# Designing a minibinder for Nitrosococcus UspA

The target was the universal stress protein UspA from Nitrosococcus.

Target sequence: MSAEFKIIIVPIDGSESSQRAARFGDSLAKATGRKMRFLYVFPATPNEVVGMSQLSREDIERAKEESARRALDKAHRAIGDPEREIEEQVLFGDPAEEIIRYIDYLAEQSEQPLVVMGRRGLSRIESLLLGSVSEKVIRYANGAVTIVQ

Starting binder: MKKKRYILIFEVPSKNPAFKEPMVVIVVLNSDNGNDEGNRSILHTILSFLVDMAMREYGITKEEAIEFLFRRNRDFGSAFAEDLLAKLLKKI

All structures and binding outcomes here were computed, not measured.

## 1. V25W and I26Y

Compared with the starting binder, the first incumbent, V25W with I26Y was computed to be negative for binding. In the binder's second strand, V25 had rested against target F24, while I26 paired backbones with target I147. W25 instead met target V148 and Q149, and Y26 lost the pairing. The pose shifted and binder V24 lost its backbone bond to target Q149, suggesting that the strand could not accommodate both large rings.

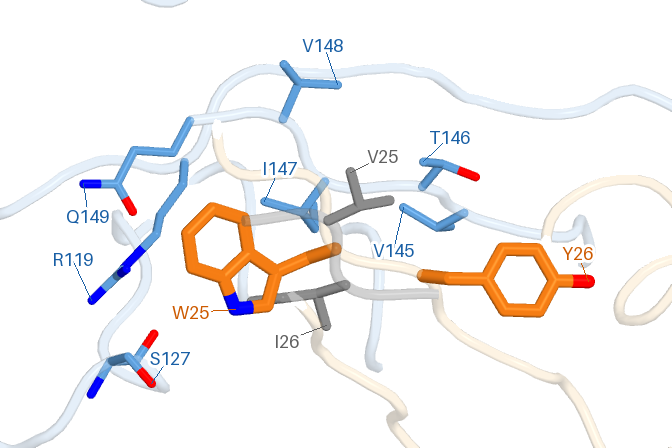
I26Y and V25W near target I147, V148 and Q149, with old side chains gray, new ones orange and target residues blue. In every panel, a dashed line is a polar contact in that particular model; the text counts only contacts that most of the models share.

## 2. I7F, V24Q, V25I and T45Y

The prediction flagged I7F, V24Q, V25I and T45Y as a possible affinity loss. Binder V24, V25 and T45 had contacted target Q149, F24 and F5 respectively; I7 had no stable partner. The variant could not be placed reliably, so contacts could not identify the cause.

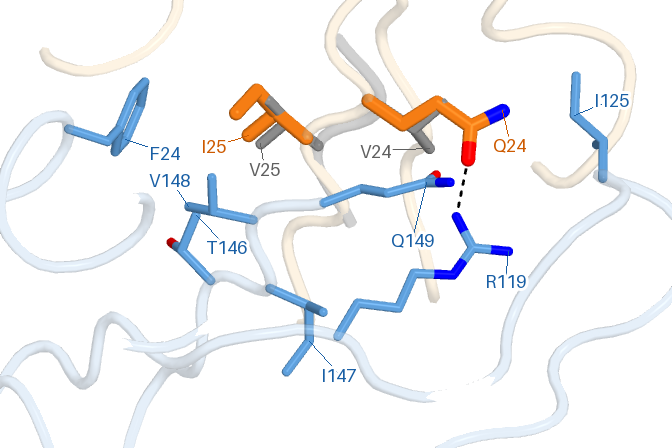
V24Q and V25I with target F24, I147, V148 and Q149.

## 3. N30Q and L50I

With N30Q and L50I present, the binder's predicted hold stayed about level. In a binder loop, Q30 kept the hydrogen bond to target A141's backbone but lost that to G143. In the first helix, I50 lost leucine's contact with target F24, which binder M53 now touched, perhaps compensating. Neither change was kept.

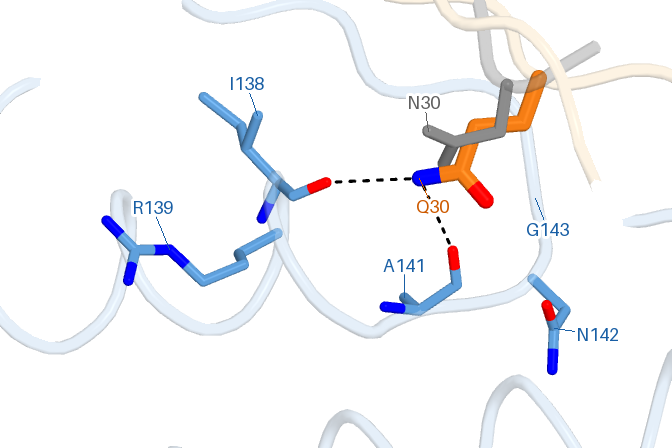
N30Q beside target A141, N142 and G143.

## 4. K3L, E37S, I46A and F49A

The model said K3L, E37S, I46A and F49A greatly weakened the interface. Binder K3 and E37 had only grazed the target, but I46 had touched target L114, and F49 had covered target F24, S27, L28 and A31. No dependable pose emerged. Stripping hydrophobic bulk from the helix was the likeliest cause, though no change was isolated.

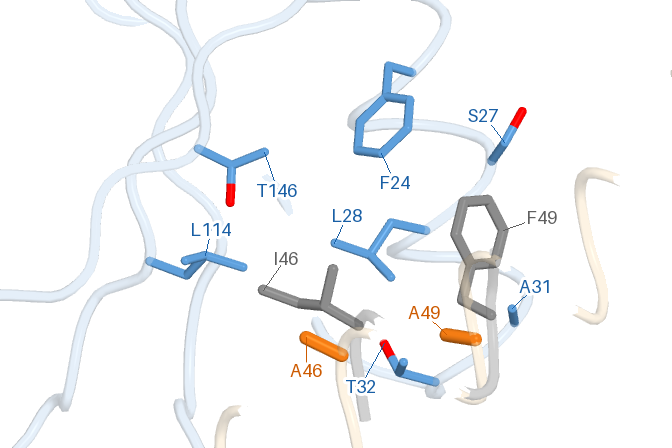
F49A and I46A, overlaid on the incumbent's pose, with target F24, L28 and L114.

## 5. A18R, V24A, L29I and N30Q

The binder bearing A18R, V24A, L29I and N30Q was predicted to stick about as well as the incumbent, which stayed. Binder A24 preserved the bond to target Q149, as a backbone interaction can despite a smaller side chain. Binder I29 settled against target A144, while R18 lost contact with target R23 and Q30 lost asparagine's hydrogen bonds.

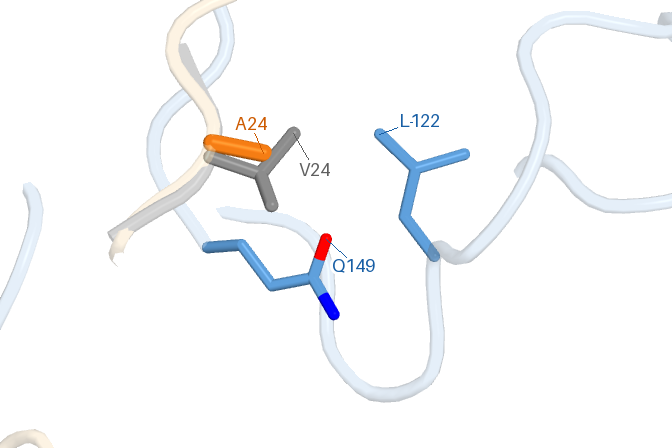
V24A with target L122 and Q149.

## 6. F19W, I42K, F49L and F76Y

Introducing F19W, I42K, F49L and F76Y decreased predicted affinity. Binder F19 and F49 had both leaned on the target helix carrying F24, and I42 on target A144; F76 had no lasting contact. Disturbed hydrophobic packing was plausible, but there was no trustworthy pose to check.

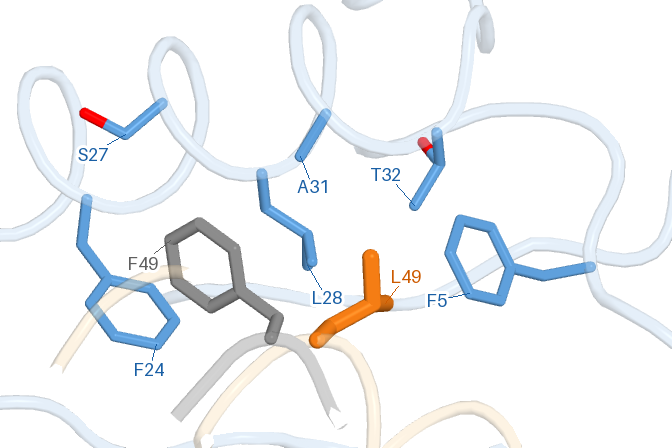
F49L, overlaid on the incumbent's pose, with target F24, S27, L28 and A31.

## 7. F49M and F76Y

Against the incumbent, F49M with F76Y was computed to be unfavorable for binding. Binder M49 still reached target F24, S27 and L28, but no longer A31. Binder position 76 had no stable contact before or after, so the loss probably arose because flexible methionine filled this patch less well than a broad ring.

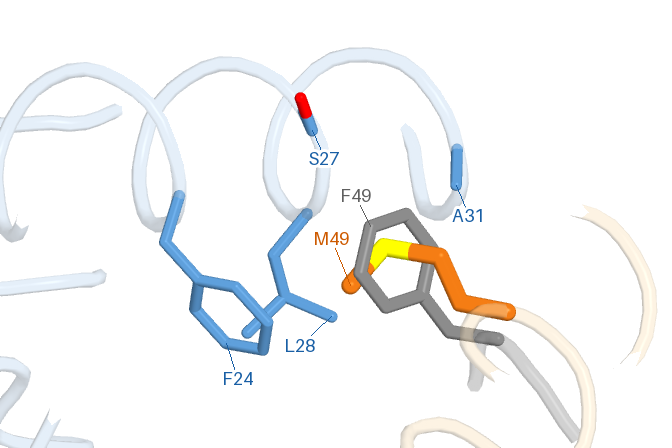
F49M against target F24, S27, L28 and A31.

## 8. F49Q and L50Q

F49Q with L50Q was flagged for a large predicted affinity loss. Both original helix residues had lain against target F24, and the variant had no credible pose. Burying glutamine's amide without hydrogen-bond partners is costly, which probably made the pair unsuitable for this largely nonpolar surface.

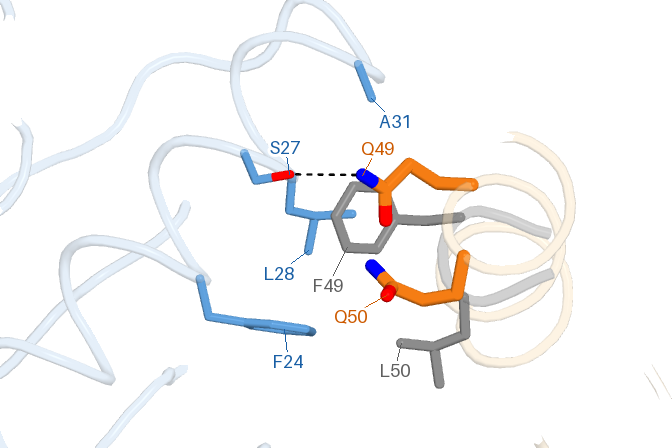
F49Q and L50Q with target F24, S27, L28 and A31.

## 9. I7T, G38Y, S41N and L50E

With I7T, G38Y, S41N and L50E in place, the modelled grip loosened. Binder Y38 gained contacts with target A3, E4 and Q112, but N41 lost serine's hydrogen bond to target E4, and E50 only skimmed target F24. Binder T45 also lost target F5, while position 7 remained uninvolved. The losses along the helix apparently outweighed the added packing.

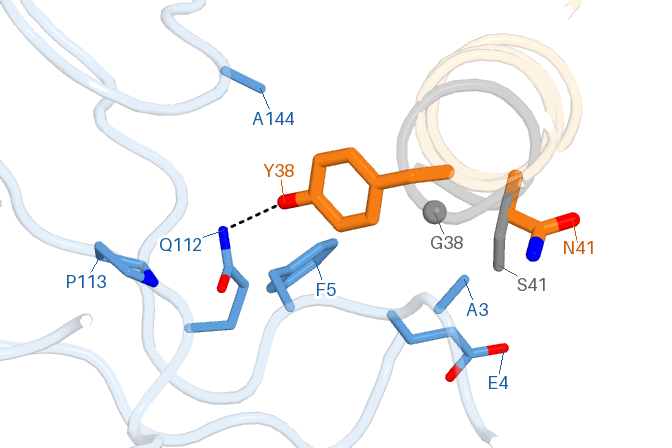
G38Y and S41N near target A3, E4, F5 and Q112.

## 10. V28L and G38L

According to the model, V28L and G38L left the interface about as strong. Binder L28 retained its contact with target I138 and backbone bond to V145, adding side-chain contact there. Binder L38 reached target A3, E4 and Q112. The extra contacts brought no clear benefit, and the incumbent stayed.

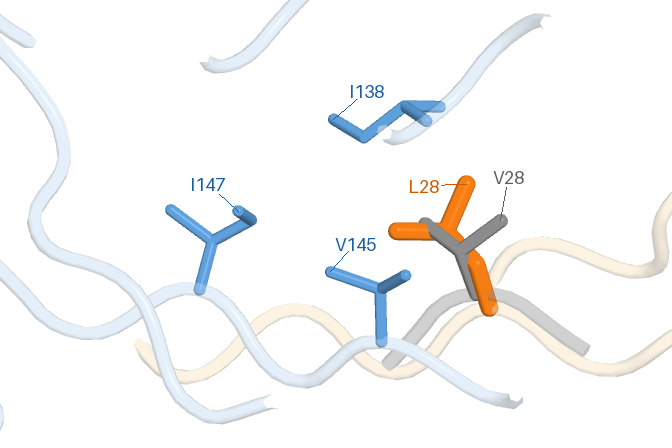
V28L among target I138, V145 and I147.

## 11. I26M and F76Y

The variant carrying I26M and F76Y was expected to bind about as well as the incumbent and was not kept. Binder M26 preserved backbone pairing with target I147 and reached L130, while binder Y76 met target I125. Losses elsewhere, including binder N30's bond to target A141, may have offset these gains.

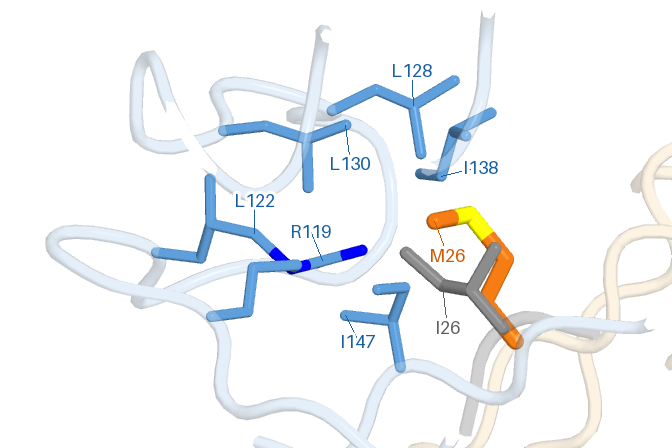
I26M with target R119, L130 and I147.

## 12. A18L and L29A

Introducing A18L and L29A left predicted affinity essentially unchanged, and the starting binder remained the incumbent. Neither new side chain engaged the target steadily. The contact with target R23 disappeared, as did binder N30's bonds to target A141 and G143, suggesting that these interactions were dispensable.

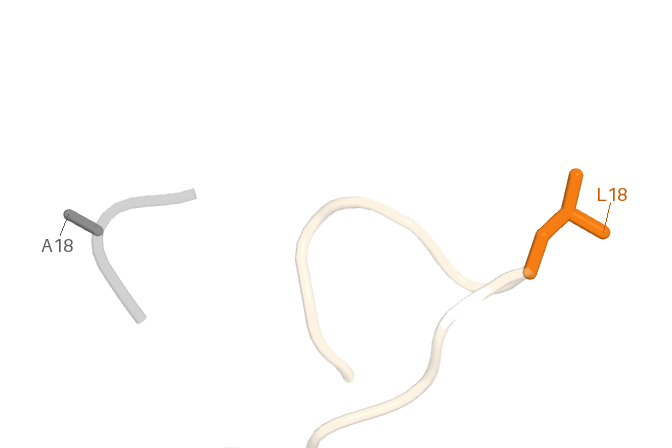
A18L, with the old binder overlaid on the new pose and no target residue near enough to draw.

## 13. I26E and S41E

Relative to the incumbent, I26E with S41E was computed to be positive for binding. Binder E26 kept the backbone pairing with target I147 and added a salt bridge to target R119, which isoleucine, tyrosine and methionine could not offer. Binder E41 touched target E4, but replaced a hydrogen bond with neighboring negative charges. The salt bridge therefore seemed the likelier benefit, although the changes were not separated. Both passed into the new incumbent.

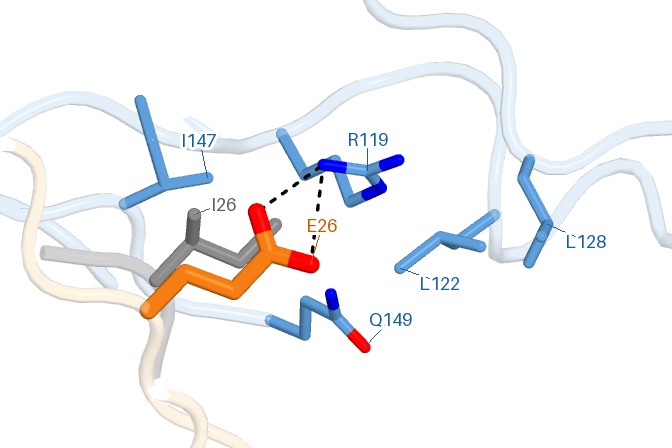
I26E with target R119, I147 and Q149.

## 14. M23L, N30P, D32E and I42T

The prediction flagged M23L, N30P, D32E and I42T as a possible affinity gain, and all were carried forward. Binder T42 hydrogen-bonded to target F5's backbone while still touching that residue, a dual role suited to threonine's hydroxyl and methyl groups. Binder P30 traded a bond to target A141 for a fit against G143 and A144, and binder R5 gained bonds to the backbone of target I138 and A141. Any of these could have helped; binder positions 23 and 32 had no regular partners.

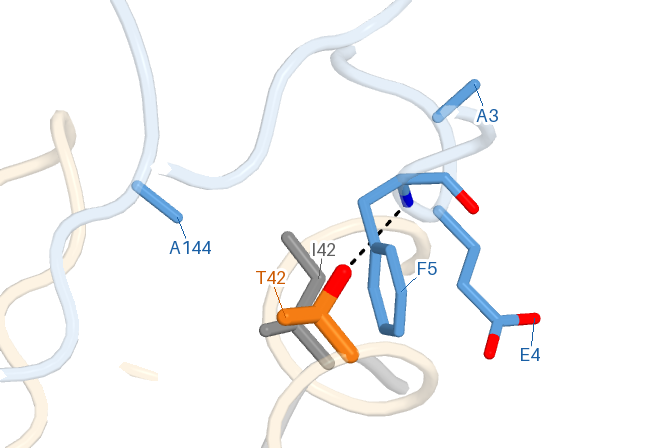
I42T beside target A3, E4, F5 and A144.

## 15. R5L, E26Q, D36L and E37A

The model indicated that R5L, E26Q, D36L and E37A weakened the interface. Binder Q26 kept its backbone pairing but, being neutral, lost the salt bridge to target R119. Binder L5 lost the hydrogen bonds to target I138, R139 and A141, and binder L36 those to target S2, which E37 had merely brushed. Removing these polar links probably caused the decline, though their shares were unresolved.

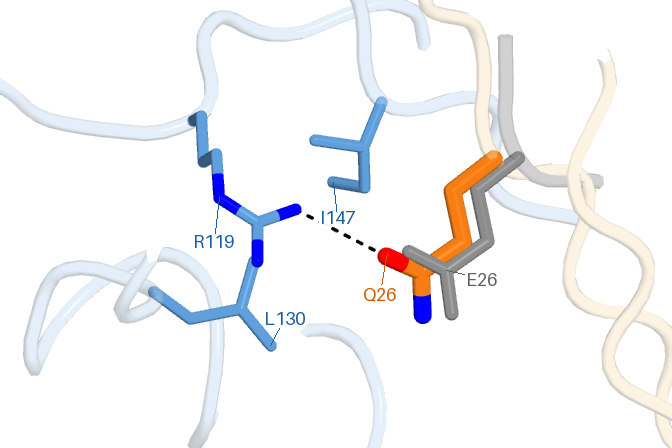
E26Q with target R119, L130 and I147.

## What the target wants from a binder

Variant 14 was the best overall, with predicted binding far better than the start. It carried M23L, I26E, N30P, D32E, S41E and I42T.

Final binder: MKKKRYILIFEVPSKNPAFKEPLVVEVVLPSENGNDEGNRETLHTILSFLVDMAMREYGITKEEAIEFLFRRNRDFGSAFAEDLLAKLLKKI

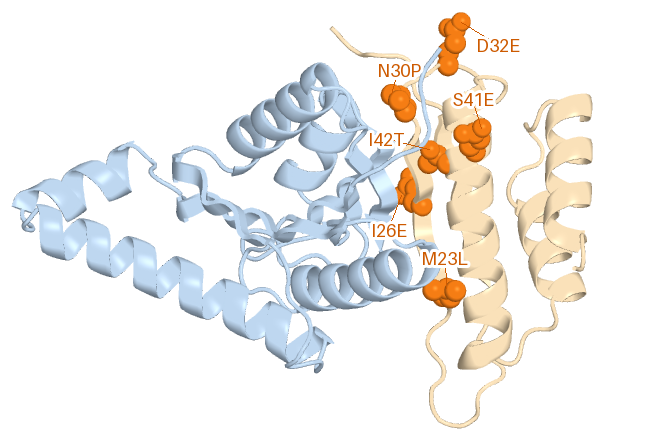
The final complex, with the target pale blue, the binder pale orange and side chains differing from the start as orange spheres.

The predictions favored a binder strand whose positions 24, 26 and 28 paired with the backbone of target Q149, I147 and V145, with a compact hydrophobe at 25 and glutamate at 26 facing target R119. On the binder helix, they favored phenylalanine at 49 and hydrophobes at 46, 50 and 53, covering target F24, L28 and L114. At the edges, the preferred binder used R5, D36 and T42 for hydrogen bonds and P30 for packing, though none was tested alone.

The predictions argued against large rings at both binder positions 25 and 26, replacing F49, putting polar residues at 50, or stripping the charges from 5, 26 and 36 together.